Student: How can a helical minibinder match a site that mixes positive and negative charges with exposed aromatic and aliphatic side chains? The target is a CENP-V/GFA domain-containing protein from Agaricomycetes.

Target: MSTQEQEPVITGGCFCGGARYEVRGKPVLSAYCHCTLCQRFNAAAFIHTIHFPASSFKWTTAEDNLQTYVVPTKPWKTRFRCKNCGVAVAGHNGRRDKRSIWGGQLDRETEGGRIKNWDIVKPSAHIFYETRMLDVNDGLSKWAGYEGDSERLG

Starting binder: QSNAERIREAQRRIASLRQQRAVLTAQRRRVRRPQYRLQRRLRAQGLNPADNSENRRYAAEVDRLYDQIDDLSDEIFDLLREVEELSQ

Structure prediction before any mutation:
Amino acid sequence: MSTQEQEPVITGGCFCGGARYEVRGKPVLSAYCHCTLCQRFNAAAFIHTIHFPASSFKWTTAEDNLQTYVVPTKPWKTRFRCKNCGVAVAGHNGRRDKRSIWGGQLDRETEGGRIKNWDIVKPSAHIFYETRMLDVNDGLSKWAGYEGDSERLG
Amino acid sequence: QSNAERIREAQRRIASLRQQRAVLTAQRRRVRRPQYRLQRRLRAQGLNPADNSENRRYAAEVDRLYDQIDDLSDEIFDLLREVEELSQ
């Protein structure tokens, strides 16, 4: 049963607008991830990854505009990209029923401005930092794996 | 099953997964040590380690261990959150 929630709605999507979504509630994780999967899939040195329960997430555009890719070495992981612009937009962990979104794709208050609801989605740490491409001196803690459950590297 | 029982079961699973992760982490170090030495030798000879078949074999084993360790870390993370939720 869907409930009318007082929680903020976080919105985002691909470059062209053909794949968009919304999520509600608090993330279960928000971090800068330096793992090699994130680097390769997103063509980035690291990515602002934000995890929500899958039940908190819904596509707001037609799902037939999505290309799915199952990670061959991790078949419980699915990546979604927009068929029109080719941009990766979300991930799914089928073992944990969790949806990943990327902070850089979230809607901003104004063009070039801050991400809407930043206080809800801002990262708490750098995770999987051993495979980083650069040192980041931003005051956030650095961890070999997940924050609080791995070796702290900085 | 009561929340207290579920918490204890989750905590036992977390402890087991942490031990498995420690073993794999040590195994990864044992593979990376000779790999690192090989890479240093190749670079000193002006060679690119990415072109060396022995280095590629080490790299494949290291990648597999990272993957296994990451899977264990993911499960531990989810169990820690379950314990937190059940404790409220």

Tutor: It has to pair charges while covering the nonpolar patches between them. Every structure and binding effect here is predicted, not measured.

Student: With the start as the working design, what does R28→Y + R81→W do?

Tutor: Computed binding stays about level. Tyrosine gives up the salt bridge from binder position 28 to target E130, while tryptophan rests against target V28, as arginine does.

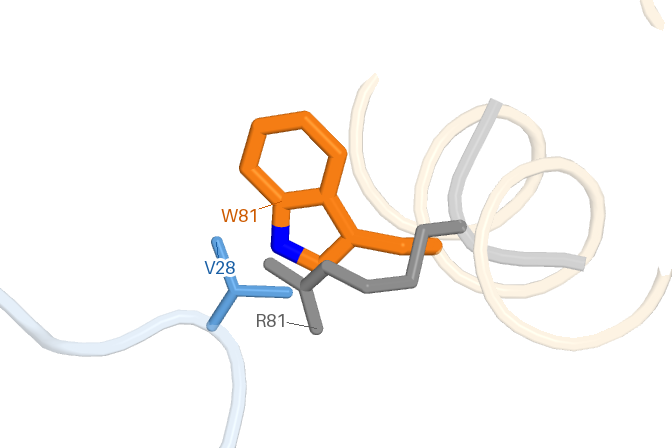
R81→W beside target V28, with the old side chain gray, the new one orange and target residues blue. Only one of the repeated predictions is pictured each time, with dashes for its possible hydrogen bonds; the text goes by what most predictions agree on, which may be fewer bonds.

Student: And D71→Y + D74→F?

Tutor: This variant is predicted to bind far more weakly. In the working design, D71 lies against target W76, and D74 forms a salt bridge to target K77 and a hydrogen bond to target Y146. Phenylalanine can form neither, a plausible cause, though the variant has no reliable placement.

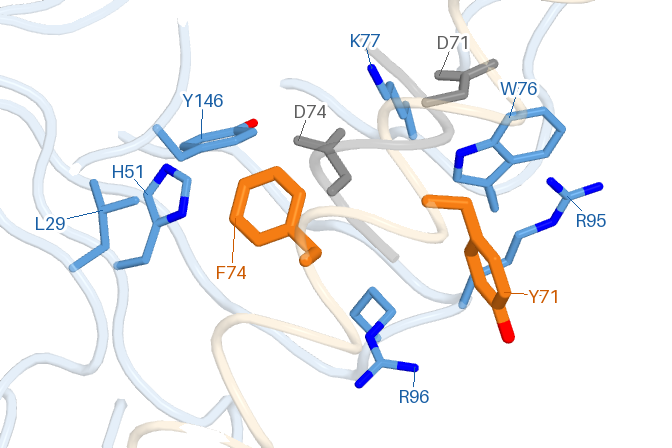
D71→Y + D74→F among target W76, K77, R96 and Y146.

Student: What about R18→K + D67→A + D74→H?

Tutor: Computed binding goes down sharply. The original residues pair with target D149, K74 and K77, respectively. The new arrangement is uncertain, but removing two acids that face lysines is probably costly.

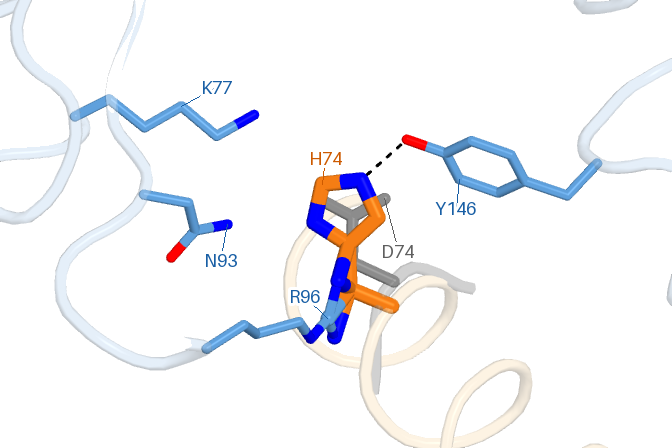
D74→H near target K77, N93, R96 and Y146.

Student: S73→D on its own?

Tutor: It is computed to be strongly unfavorable. The serine sits against target Y146. No dependable pose emerges, but a carboxylate may be poorly tolerated beside that ring and near target D149.

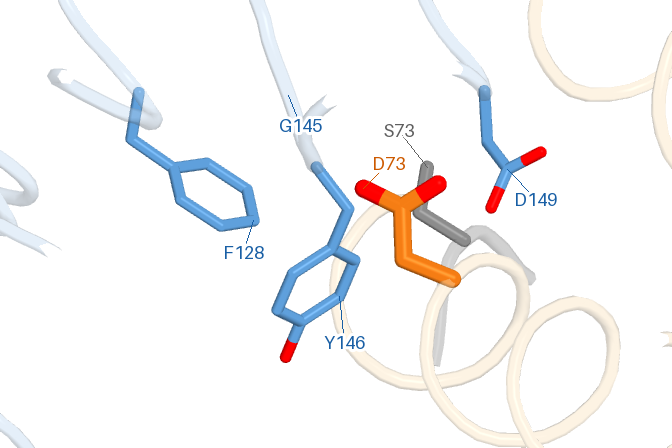
S73→D near target F128, Y146 and D149.

Student: And S73→L?

Tutor: Leucine is also predicted to impair binding, though less severely. Its contacts are uncertain. Since both a charged and a nonpolar replacement lose ground, the space beside target Y146 may suit only something small.

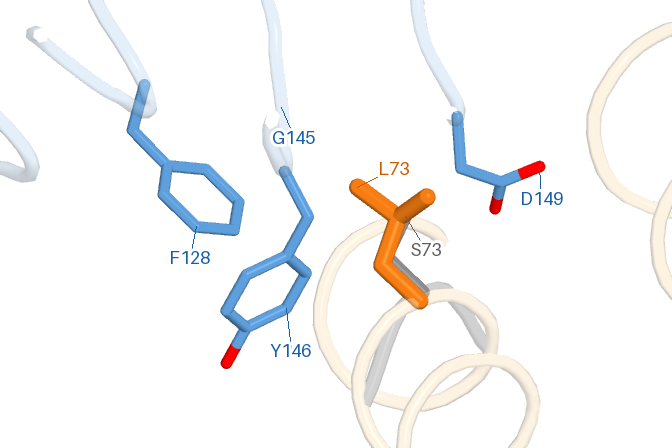
S73→L, laid onto the working design's pose, near target F128, Y146 and D149.

Student: How does R21→L + D74→L + L80→M fare?

Tutor: Predicted binding is much weaker. Binder R21 holds target D149 by both side chain and backbone, and binder L80 leans on it too. The leucines cannot reproduce the polar bonds of binder R21 or D74, but with no trustworthy pose and combined mutations, the blame stays unassigned.

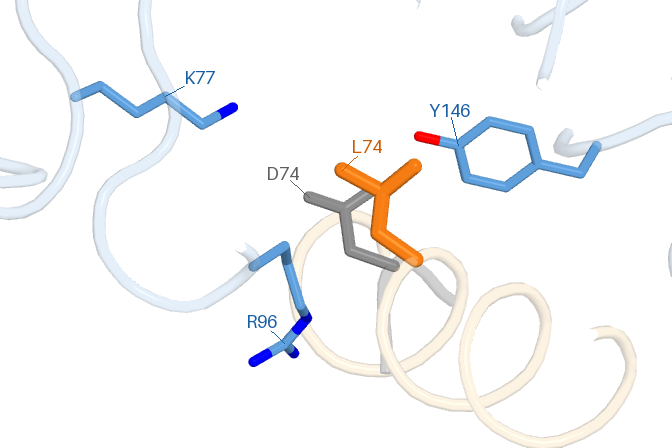
D74→L, overlaid on the working design's pose, near target K77, R96 and Y146.

Student: What happens with D70→K?

Tutor: Computed binding goes up greatly, and this becomes the working design. Aspartate contacts target F128; lysine keeps that contact and also reaches target C35. Binder Y66 gains contact with target T36 and a hydrogen bond to target T131. Lysine's long hydrocarbon stem may cover this patch well enough to outweigh the like charge of nearby target K77.

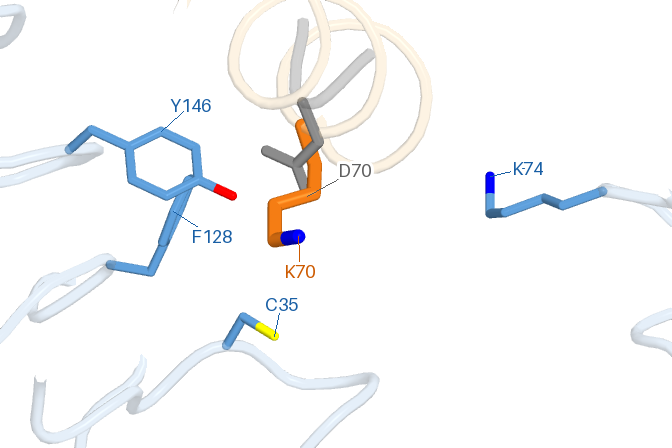
D70→K near target C35, K74, F128 and Y146.

Student: F77→P + E85→K?

Tutor: The pair is predicted to impair binding severely. Binder F77 spans target L29 and Y146, whereas proline keeps only Y146, and binder L80 loses target D149. Proline offers less surface and probably distorts the second helix. Neither residue at binder position 85 makes a lasting contact.

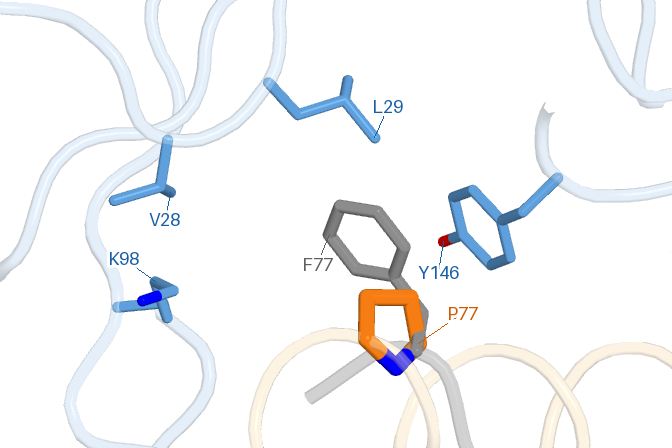
F77→P near target V28, L29, K98 and Y146.

Student: What of R28→K + R81→L?

Tutor: This variant is predicted to bind more tightly and becomes the working design. Lysine preserves the bridge to target E130, while leucine settles against target V28, which arginine only grazes in the previous working design. Binder D78 gains a hydrogen bond to target N93, and binder E85 takes over its bridge to target R96. Leucine against valine is a sensible nonpolar match, though neither mutation is tested alone.

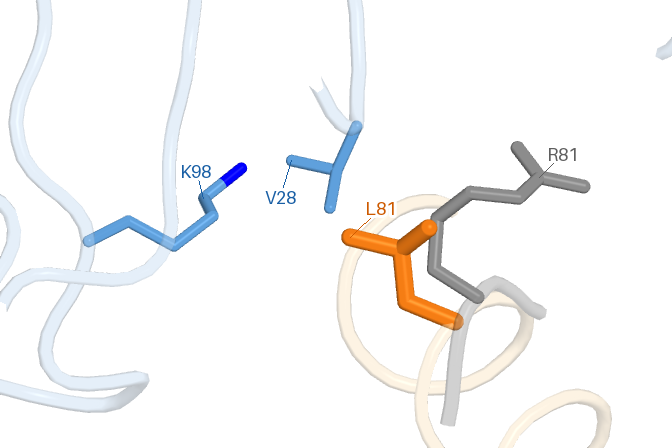
R81→L near target V28 and K98.

Student: A26→V + K28→L + N55→D?

Tutor: Predicted binding hardly moves, so the working design stands. Leucine drops the bridge to target E130, and binder Y66 gains contact with that glutamate while losing its hydrogen bonds to target T36 and T131. Binder positions 26 and 55 make no stable contact.

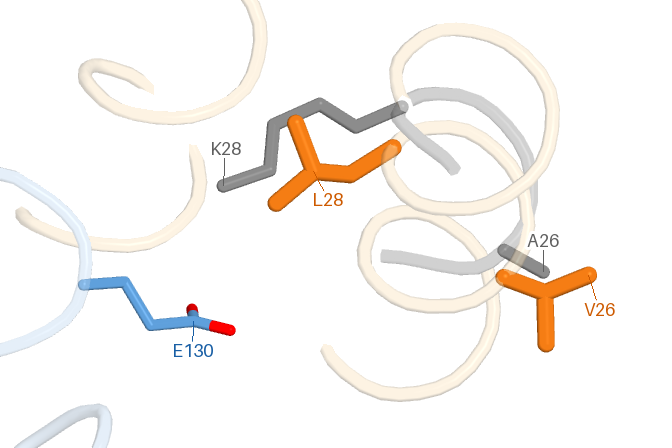
A26→V + K28→L with target E130.

Student: And R32→Q alone?

Tutor: It is computed to be neutral and is not kept. Neither side chain engages the target steadily, although the bridge from binder E85 to target R96 disappears.

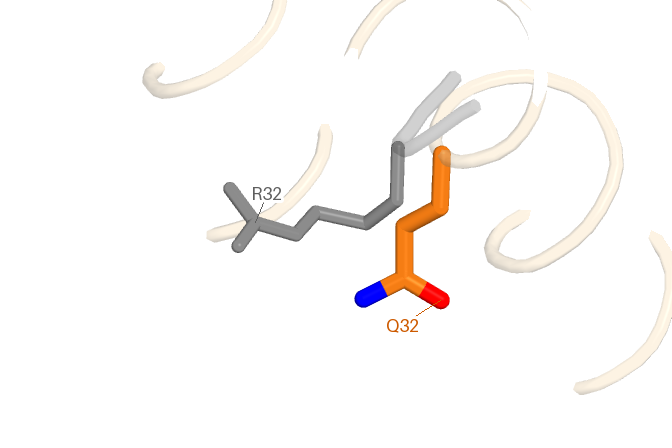
R32→Q, with no target residue close enough to draw.

Student: How about E75→D + D78→E + L80→P?

Tutor: Computed binding goes down steeply. Binder D75 gains a bridge to target R95, and binder E78 keeps one to target K98 but lacks the hydrogen bond to target N93. Proline loses target D149, and binder E85 loses its bridge. A disrupted helix could outweigh the new charge pair, though proline's effect is not isolated.

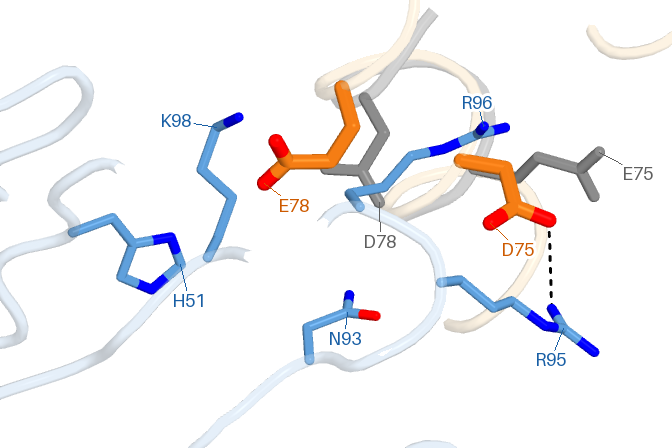
E75→D + D78→E near target N93, R95, R96 and K98.

Student: R8→A + K28→L?

Tutor: Predicted binding is essentially unchanged, and the working design stays. Binder position 8 has no regular target partner. Leucine again gives up target E130 while binder Y66 shifts onto it, suggesting that this bridge is dispensable.

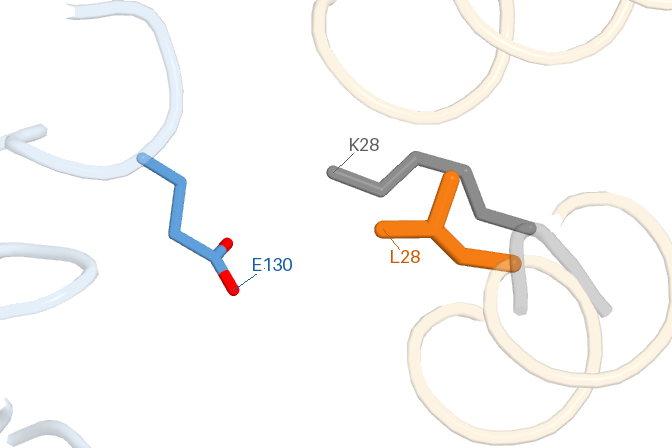
K28→L with target E130.

Student: What does R18→K + F77→D + E85→T do?

Tutor: It is predicted to bind far more weakly. Lysine retains the bridge to target D149, but aspartate loses target L29, and threonine loses the bridge to target R96. That bridge also vanishes with R32→Q at no evident cost, so replacing the aromatic ring with a charge is the likelier cause.

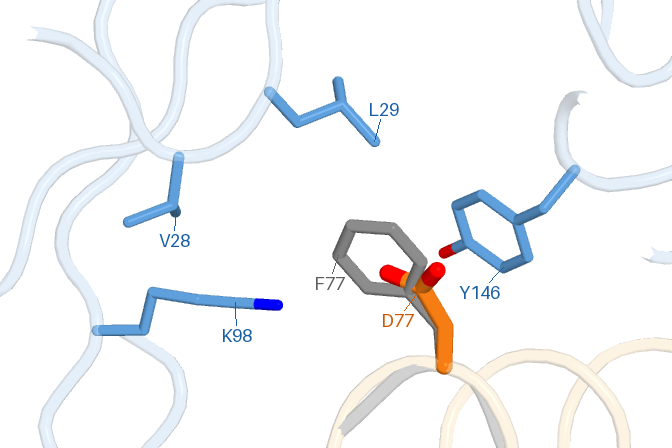
F77→D near target V28, L29, K98 and Y146.

Student: And K28→L + R32→Q + S53→A?

Tutor: The combination is predicted to improve binding and is carried forward. Binder L28 and Q32 only brush target E130, but binder R29 now bridges target E130 and E151. Binder Y66 trades its hydrogen bonds to target T36 and T131 for one to E130. The first two mutations appear earlier in neutral variants, so together they may free the arginine to pair. Binder A53 has no steady target contact, so contacts cannot explain any part it plays.

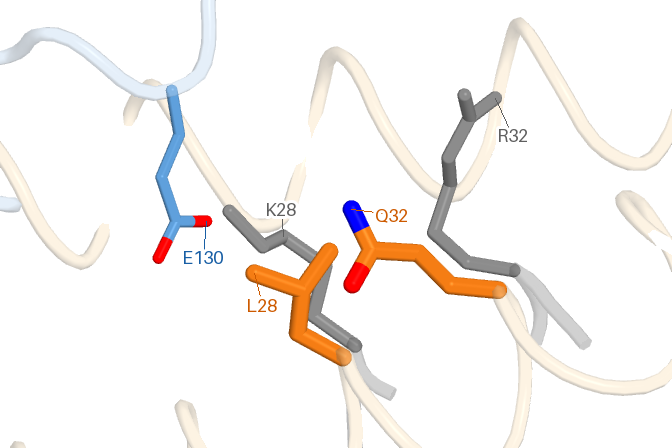
K28→L + R32→Q with target E130.

Student: Which design ranks best overall?

Tutor: That one, carrying R28→L + R32→Q + S53→A + D70→K + R81→L. It is predicted to bind far more tightly than the start.

Final binder: QSNAERIREAQRRIASLRQQRAVLTAQLRRVQRPQYRLQRRLRAQGLNPADNAENRRYAAEVDRLYDQIKDLSDEIFDLLLEVEELSQ

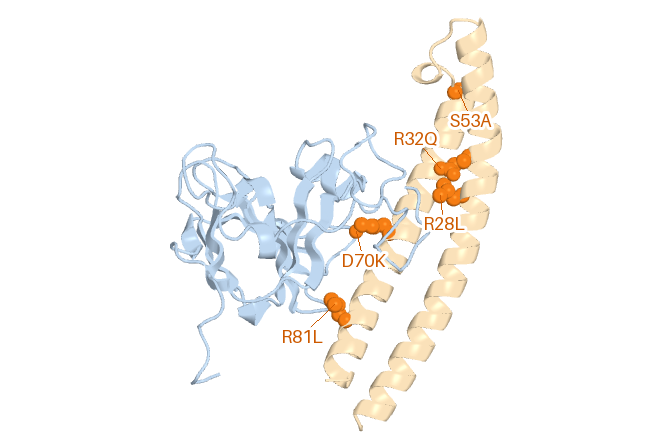
The final complex, with the target pale blue, the binder pale orange and side chains that differ from the start as orange spheres.

Student: So what does this target want from a binder?

Tutor: On the binder's first helix, the predictions favor arginines at 18, 21 and 29, facing target D149, E130 and E151. On the second, they favor nonpolar coverage: Y66 on target E130 and T131, the stem of K70 on target C35 and F128, F77 on target L29 and Y146, and L81 on target V28. Alongside, binder aspartates at 67, 71, 74 and 78 meet target K74, K77 and K98.

They also favor keeping the small serine at binder position 73, and disfavor bulk or negative charge there. Judging from combined mutations, they disfavor replacing binder D74 or F77, or putting proline into the second helix.